# Designing a minibinder against an ArsR family regulator

The site on this ArsR family transcriptional regulator from Thermosphaera aggregans posed a mixed chemical problem. An exposed strand offered backbone hydrogen bonds, but its hydrophobic side chains were interspersed with lysines. Beside it lay a helical surface where aromatic, aliphatic and charged groups sat close together.

Target sequence: MPKEQAQQPATEKSKEVKIIAKQVFTLSDIEKNPRALKLLYVINNVGSISEKALQYLLYYMRESGVDFKYAFTTIGGVPSSRELLNEILSLKYVGLIESLPNRKIVLTGLGKEFLASHLNALSEEEKNLLNKALEDVKPKIVPIDAEVDIKLKRQSRR

Starting binder, 86 residues: SKTIDLEELRRKLRAAKRVIDQPDRDADYRKRLRQHAREIYSLIQEGPDDDGDIEVPLPPWAELSDSQLEAALRLISQKIDEVENQ

In silico complex, binder last:
């Protein structure tokens, strides 16, 4: 007696949900978010950085005593934080950072102005800790960014 | 209010992602990106005042730069993944 377990997975049918488009974040929300300001500070310090290398950078900075409090998991030794990804996407959405054609992240002109006008929200102690951790960790990031550049050049030269 | 088949929305988001992820961006890239965005936002553009199950970035998508629009579409994808994991 075959039952076919044909179980379809009850088709895990697509859930039907009510999705509302709303103004979910603005520059004002970023102003109230010290973590986002610190992230902008870091990106400005390195100049440009791939999304992958930024994950590694913040992951290693935690081990150097600066914790942004993004929750990281590692899969196959590669650190990843959905919280960091979402913050990057929010900063891109409001126009403070952007992805270049080589897929690296940089501050926009607006992003540089925004950071400069809110820099006093970061204490000197915080800035010193960030600078020190960045100096310690940046050398570890260089190879990761170089690998990304090579892959993108191969893909784009089709 | 309008409810949406998440599988259909995911399918359209994947199609948009394929355009975004192509390394070779020709002269029609902006047009194709915005065509996909229009289709996706037409499924979710509802301006209601009521609570929804999922809240996503509000247009004006037509005024966003390509980079901002790419980020908005990825935010929608992430939000849907969050709902499905609950």
């Amino acid at each position: 007696m075959p039952k076919e377990q044909a179980q379809q997975p009850a088709t895990e049918k697509s859930k039907e949900v009510k999705i509302i488009a709303k103004q979910v974040f603005t520059l004002s929300d970023i102003e109230k978010n010290p973590r986002a300001l610190k992230l902008l500070y870091v990106i400005n310090n390195v100049g440009s950085i791939s999304e992958k290398a930024l994950q590694y950078l913040l992951y290693y900075m935690r081990e150097s005593g600066v914790d942004f409090k993004y929750a990281f998991t590692t899969i196959g030794g590669v650190p990843s934080s959905r919280e960091l990804l979402n913050e990057i996407l929010s900063l891109k959405y409001v126009g403070l950072i952007e992805s270049l054609p080589n897929r690296k992240i940089v501050l926009t002109g607006l992003g540089k102005e925004f950071l400069a006008s809110h820099l006093n929200a970061l204490s000197e102690e915080e800035k010193n800790l960030l600078n020190k951790a960045l100096e310690d960790v940046k050398p570890k990031i260089v190879p990761i960014d170089a690998e990304v550049d090579i892959k993108l050049k191969r893909q784009s030269r089709r | 209010s309008k409810t949406i088949d998440l599988e259909e929305l995911r399918r359209k988001l994947r199609a948009a992602k394929r355009v975004i992820d192509q390394p070779d961006r020709d002269a029609d890239y902006r047009k194709r990106l915005r065509q996909h965005a229009r289709e996706i936002y037409s499924l979710i553009q509802e301006g209601p005042d009521d609570d929804g199950d999922i809240e996503v970035p509000l247009p004006p998508w037509a005024e966003l730069s390509d980079s901002q629009l790419e980020a908005a579409l990825r935010l929608i994808s992430q939000k849907i993944d969050e709902v499905e994991n609950q």

All structures and binding effects described here came from computation, not experiment.

In the starting model, binder residues 53 to 58 paired with the target strand from Lys18 to Lys22. The binder's third helix lay across target Phe25, Leu89 and Tyr93, and its N-terminus ran along target Ser14 to Ile19. Each trial mutated the running best, which was replaced only when a variant ranked higher.

## Trial 1: V56Q, L58T and R74D

V56Q, L58T and R74D were predicted to be neutral together. Binder Gln56 lost valine's packing on target Ile19 and Ala21, both strand mutations gave up backbone pairing, and the pose shifted. In the third helix, Asp74 lost a salt bridge to target Glu51 but removed a positive charge near target Lys92. Gains and losses may have offset each other.

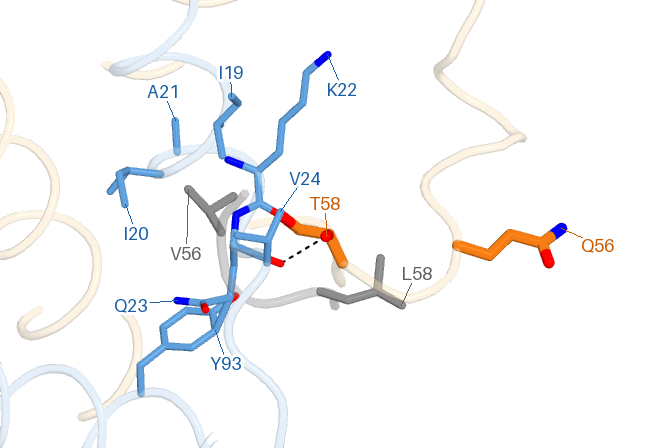
L58T and V56Q beside target Ile19 to Val24 and Tyr93, with old side chains gray, new ones orange and target residues blue. Each close-up shows one of several predicted models, with close polar atoms joined by dashes; only those that persist from model to model count as bonds in the text.

## Trial 2: D24P and L64M

D24P and L64M were predicted to strengthen binding and became part of the running best. Binder Pro24 packed on target Ser156, where aspartate had made no consistent contact, and its ring may have stiffened the loop. Met64, like the leucine before it, only grazed target Tyr93. The new contact pointed toward proline, although neither mutation was tested alone.

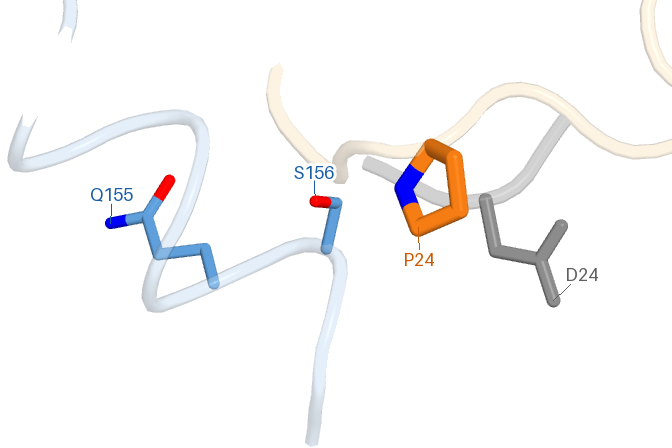
D24P near target Gln155 and Ser156.

## Trial 3: P48Q, I54V and L58R

The predicted effect of P48Q, I54V and L58R was positive, and all three were kept. Unlike proline, binder Gln48 engaged the target, packing on Ile20 and hydrogen bonding to the Ala21 backbone. Its loop neighbor Asp49 gained backbone pairing with target Ile19. In the binder strand, Val54 added packing on target Val17, while Arg58 stayed paired with target Lys22 but lost contact with Gln23 and Tyr93. Holding the target strand with both loop and strand plausibly helped.

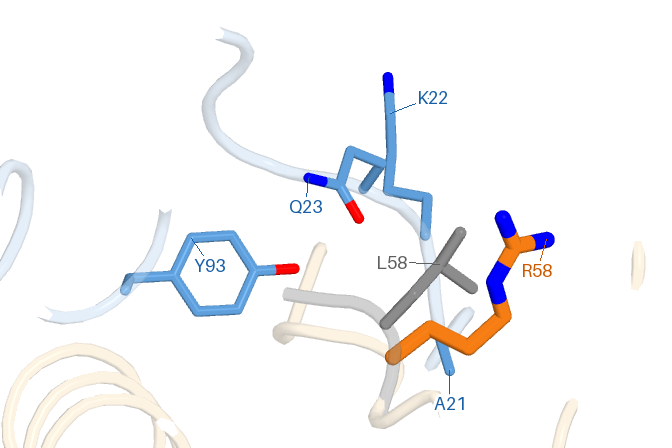
L58R beside target Ala21, Lys22, Gln23 and Tyr93.

## Trial 4: Q48F and Q78R

Q48F and Q78R ranked lower than the running best. Binder Phe48, whose side chain cannot hydrogen bond like an amide, lost glutamine's contacts, and Asp49 came unpaired from target Ile19. In the third helix, Arg78 still bonded to target Asn86 but brought positive charge near target Arg82. Either change could have been responsible.

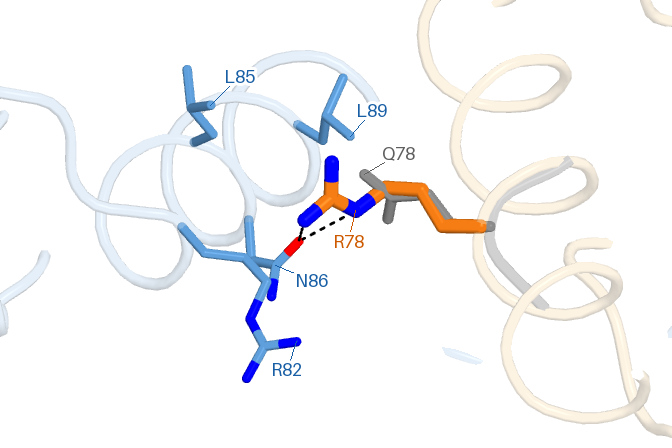
Q78R among target Arg82, Leu85, Asn86 and Leu89.

## Trial 5: Q48M, E55Q and A71E

Q48M, E55Q and A71E were computed to be strongly unfavorable. No reliable pose emerged, so only the earlier contacts offered clues. Binder Met48 lacked the amide of Gln48, and Gln55 lacked the charge for a salt bridge with target Lys22. Glu71 introduced a carboxylate where alanine had fitted against target Leu89, Lys92 and Tyr93, possibly at a cost in crowding and desolvation.

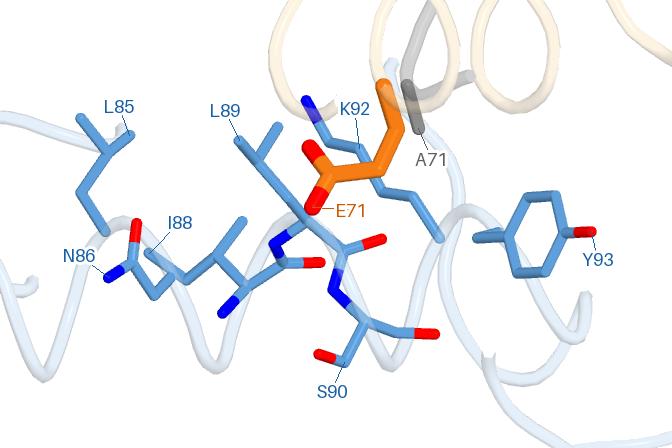
A71E, with the variant laid onto the earlier pose, near target Leu89, Lys92 and Tyr93.

## Trial 6: L6W and I20D

L6W and I20D, both in the binder's first helix, were predicted to weaken binding. The bulky Trp6 packed on target Val17 and Ile19 but lost leucine's backbone pairing with target Lys15. Asp20 lost a backbone bond to target Arg103 and sat near the like-charged target Glu51. The pose shifted, perhaps reflecting both bulk and repulsion.

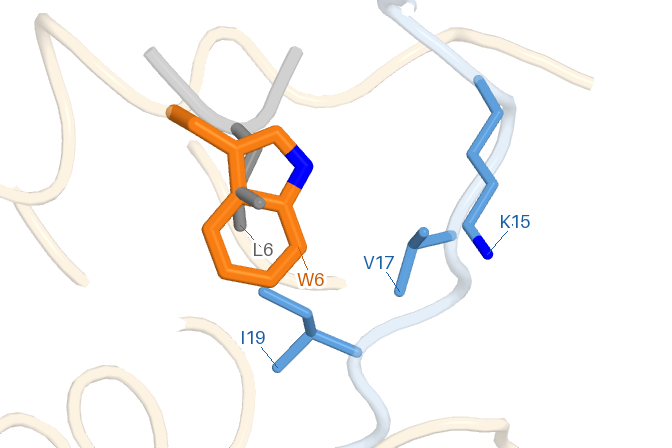
L6W beside target Lys15, Val17 and Ile19.

## Trial 7: I4V and A71M

I4V and A71M were predicted to be highly deleterious. The binder adopted a different pose, with Val4 on target Ser14 rather than paired with Val17. Binder Met71 lay on target Leu27 and Phe114, having left alanine's place against Leu89, Lys92 and Tyr93. A long side chain may not have fitted that close helical contact.

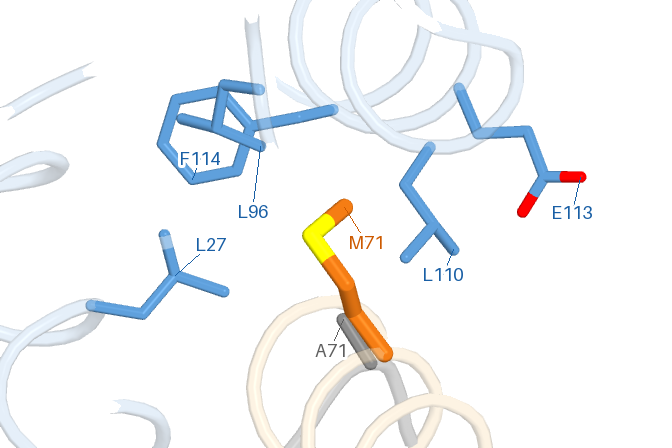
A71M, with the old binder laid onto the new pose, near target Leu27, Leu110 and Phe114.

## Trial 8: D49G, E55D and S67I

D49G, E55D and S67I ranked far lower, and the pose shifted. The flexible binder Gly49 lost the loop's pairing with target Ile19, and the shorter Asp55 lost the salt bridge to target Lys22. Ile67 packed on target Lys92, whereas serine had touched Glu98 and hydrogen bonded to the Ser99 backbone. Losing polar anchors in separate regions probably compounded the damage.

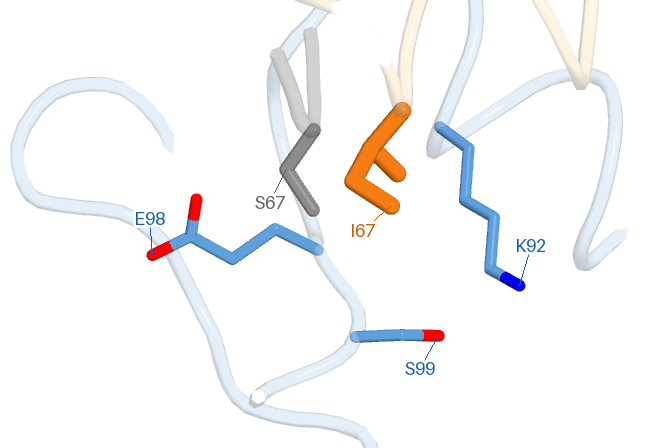
S67I near target Lys92, Glu98 and Ser99.

## Trial 9: I20V and V54A

The predicted effect of I20V and V54A was negative. Binder Val20 only brushed target Arg103, losing the backbone bond. Ala54 lost both packing on target Val17 and Ile19 and pairing with Lys18 and Ile20 as the pose shifted. Alanine covers little surface and favors strands less than valine, which may have loosened the pairing.

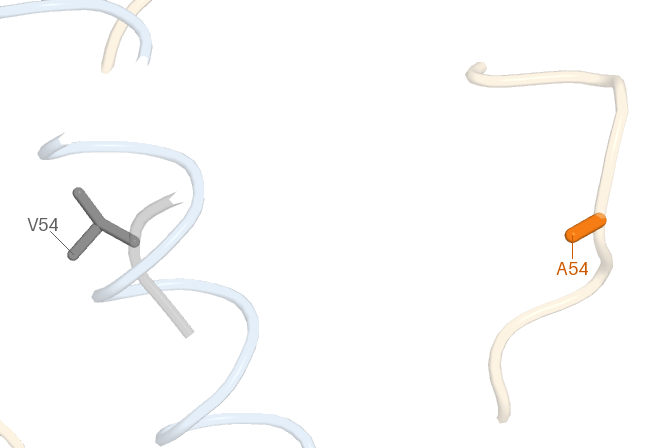
V54A, with the old binder laid onto the new pose and no target residue close enough to draw.

## Trial 10: P24D, V54I and R58P

P24D, V54I and R58P were computed to be unfavorable. The first two restored starting residues: binder Asp24 hardly reached target Ser156, and Ile54 stayed paired but lost target Val17. Pro58 packed on target Lys22 and Gln23 and bonded to Tyr93, but lost backbone pairing with Lys22, consistent with proline's missing amide hydrogen. Each change gave up something, so the cause remained unresolved.

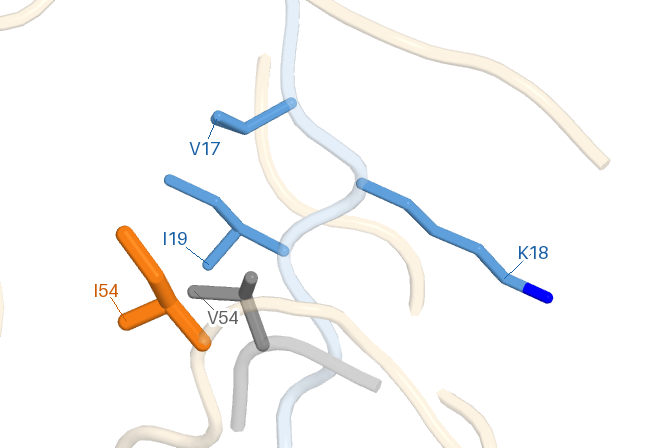
V54I beside target Val17, Lys18 and Ile19.

## Trial 11: D49T, R58Q and L75F

D49T, R58Q and L75F left predicted binding about unchanged. Binder Thr49 and Gln58 kept their backbone pairing with target Ile19 and Lys22, respectively, suggesting that the original charges were dispensable. Phe75 retained leucine's packing on target Phe25, Leu89 and Tyr93 and also reached Ser90, with no net advantage.

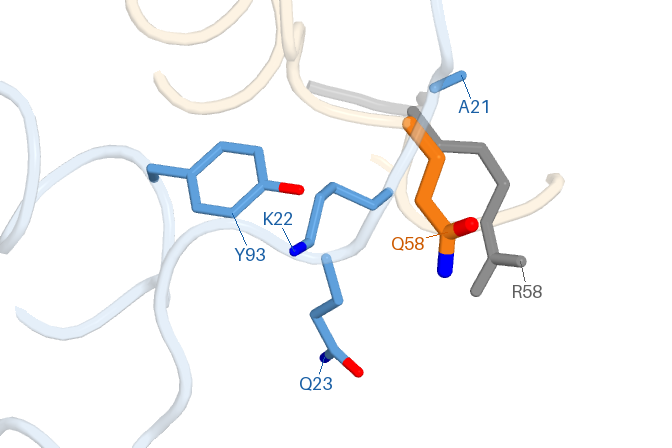
R58Q beside target Ala21, Lys22, Gln23 and Tyr93.

## Trial 12: S1F, E55D and E84D

S1F, E55D and E84D were predicted to weaken binding. Binder Phe1 lost serine's hydrogen bond to target Lys18, and Asp84 lost a marginal contact with target Lys15. As in trial 8, Asp55 made no salt bridge with target Lys22 and the pose shifted. The recurrence suggested that glutamate's reach mattered as well as its charge.

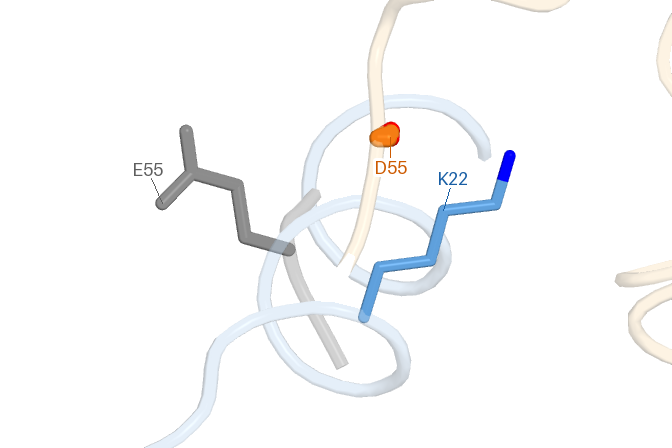
E55D, with the old binder laid onto the new pose, near target Lys22.

## Trial 13: L75F and I80L

L75F and I80L, both in the third helix, ranked lower. This time binder Phe75 touched target Leu89, Ser90 and Tyr93 but lost Phe25. Leu80 remained as marginal to target Ile19 as isoleucine had been. Given trial 11, the ring's fit seemed to depend on its surroundings, though Leu80 could also have disturbed the binder's own packing.

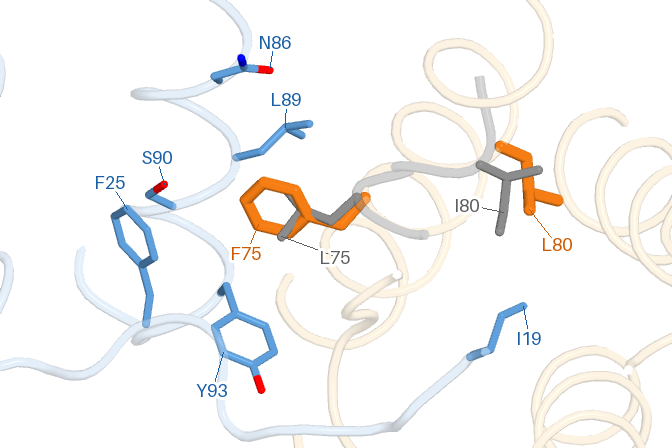
L75F and I80L with target Ile19, Phe25, Leu89, Ser90 and Tyr93.

## Trial 14: D21N and V83I

D21N and V83I were predicted to be deleterious. The larger binder Ile83 packed on target Val17, which valine had only skimmed, but Asn21 lost the backbone bond to target Arg103. Elsewhere, binder Leu6 and Gln48 lost their hydrogen bonds to target Lys15 and Ala21. These losses may have outweighed the added packing.

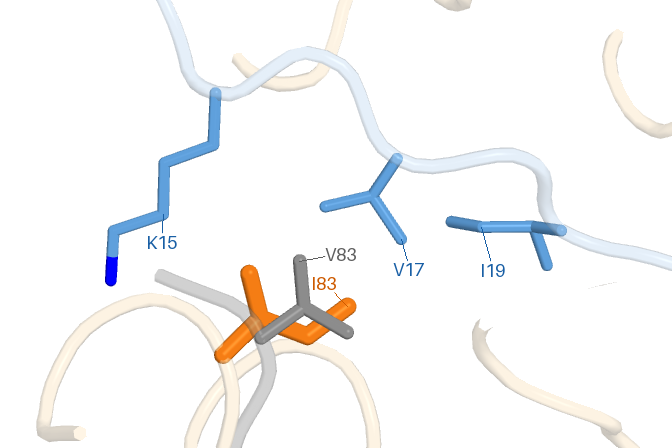
V83I near target Lys15, Val17 and Ile19.

## Trial 15: R25Y, V54L and A71V

R25Y, V54L and A71V were computed to be neutral. Binder Tyr25 removed a positive charge beside target Arg103 and added packing on Pro101 and Leu152, although binder residues 20 and 21 lost their bonds to that arginine. Leu54 stayed paired but lost target Val17. Val71 kept alanine's contacts, suggesting room for a compact branched side chain.

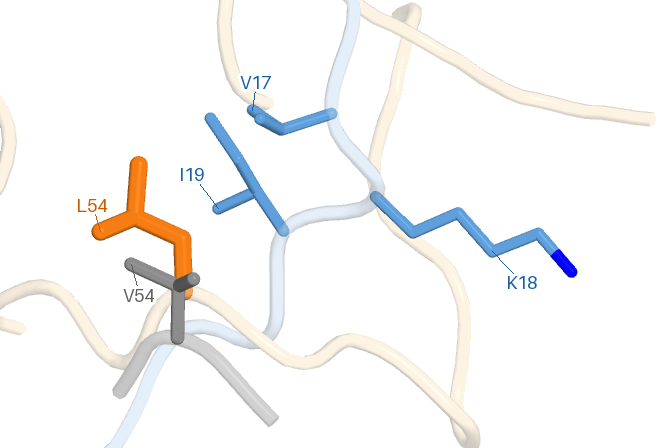
V54L beside target Val17, Lys18 and Ile19.

## Trial 16: R58D and S67E

R58D and S67E were predicted to weaken binding greatly, and the binder took a different pose. Its Asp58 lost arginine's hold on target Ala21 and Lys22, perhaps because aspartate suits strands poorly. Glu67 formed a salt bridge with target Lys92 and hydrogen bonded to Ser99, but also approached the like-charged Glu98. The new polar contacts did not rescue the variant.

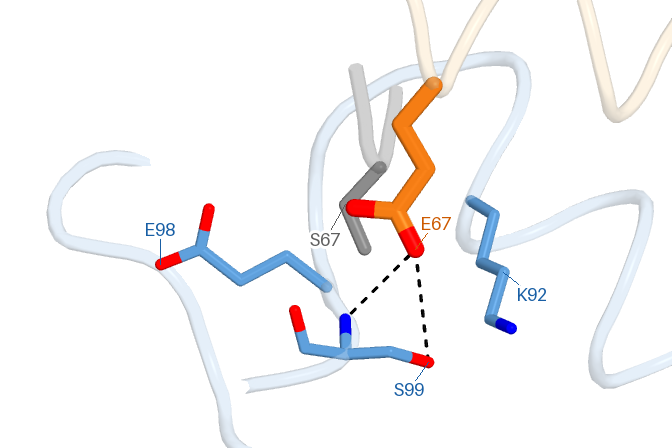
S67E among target Lys92, Glu98 and Ser99.

## Trial 17: E7D, P59V and L75I

E7D, P59V and L75I were predicted to be beneficial and entered the running best. Binder Asp7 only grazed target Lys15, Val59 made no lasting contact, and Ile75 packed on the same target Phe25, Leu89 and Tyr93 as leucine. Binder Val83 gained packing on target Val17, while Thr3 and Leu6 lost it. These contacts did not explain the improvement.

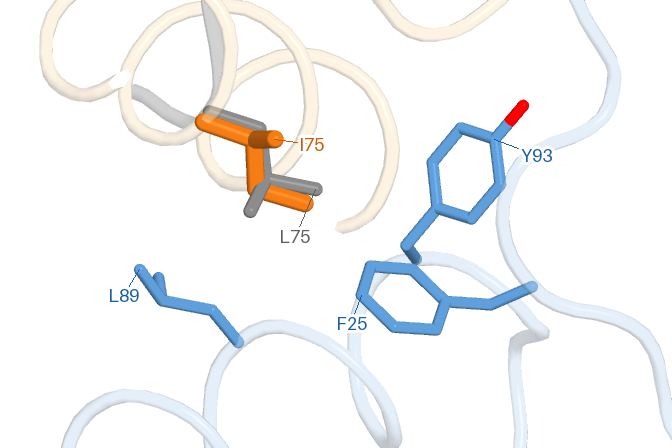
L75I against target Phe25, Leu89 and Tyr93.

## Trial 18: I4V, Q22E and R74Y

I4V, Q22E and R74Y ranked about level with the running best and were not kept. Binder Glu22 gained a backbone bond to target Arg103, and Tyr74 packed on target Leu89 as arginine had. Val4 preserved pairing with target Val17 and packing on Ile19, making A71M the likelier cause of the large drop in trial 7.

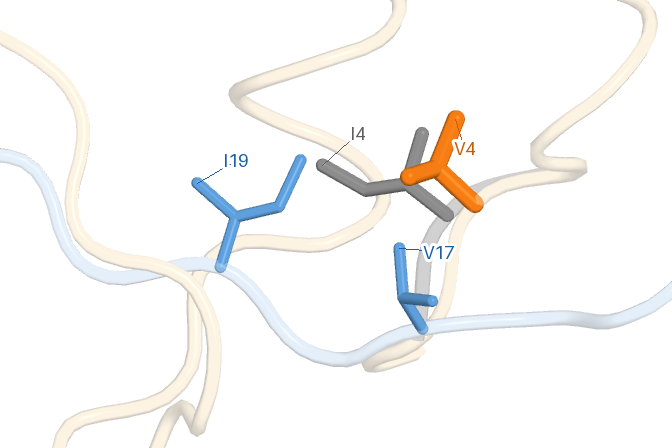
I4V beside target Val17 and Ile19.

## The resulting design

The overall best came from trial 17 and carried E7D, D24P, P48Q, I54V, L58R, P59V, L64M and L75I. It ranked far higher than the start and had a confidently predicted interface.

Final sequence: SKTIDLDELRRKLRAAKRVIDQPPRDADYRKRLRQHAREIYSLIQEGQDDDGDVEVPRVPWAEMSDSQLEAALRIISQKIDEVENQ

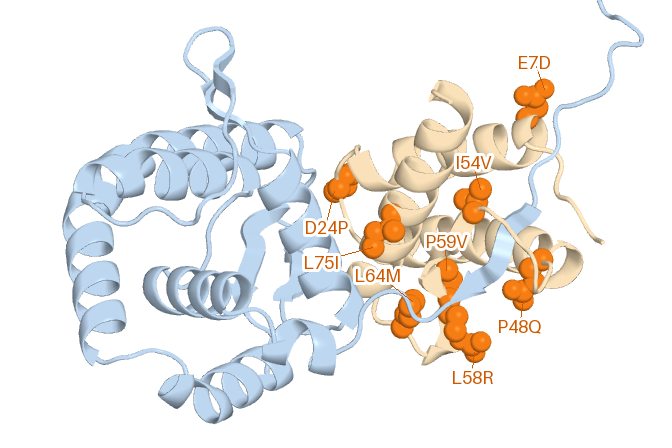
The whole final complex, with the target pale blue, the binder pale orange and side chains that differ from the start as orange spheres.

## What this target wants from a binder

The predictions favored extensive backbone pairing with target residues 15 to 22, supplied by binder positions 4, 6, 49, 53, 54, 56 and 58. Along that binder strand, the preferred design had valines at 54 and 56 covering target Val17, Ile19 and Ala21, and glutamate at 55 reaching target Lys22. Arginine or glutamine suited binder position 58, and glutamine at 48 supplied a bond to the target backbone.

On the helical face, the predictions favored a compact binder residue at 71, alanine or possibly valine, and an aliphatic one at 75 against target Phe25, Leu89 and Tyr93. Serine at binder position 67 suited the polar edge by target Glu98 and Ser99, while 74 appeared permissive.

The models argued against long side chains at binder position 71, alanine at 54, aspartate at 55, proline or aspartate at 58, and like charges near target Glu51, Arg82 or Glu98. Every trial combined mutations, so these preferences remained inferences rather than isolated effects.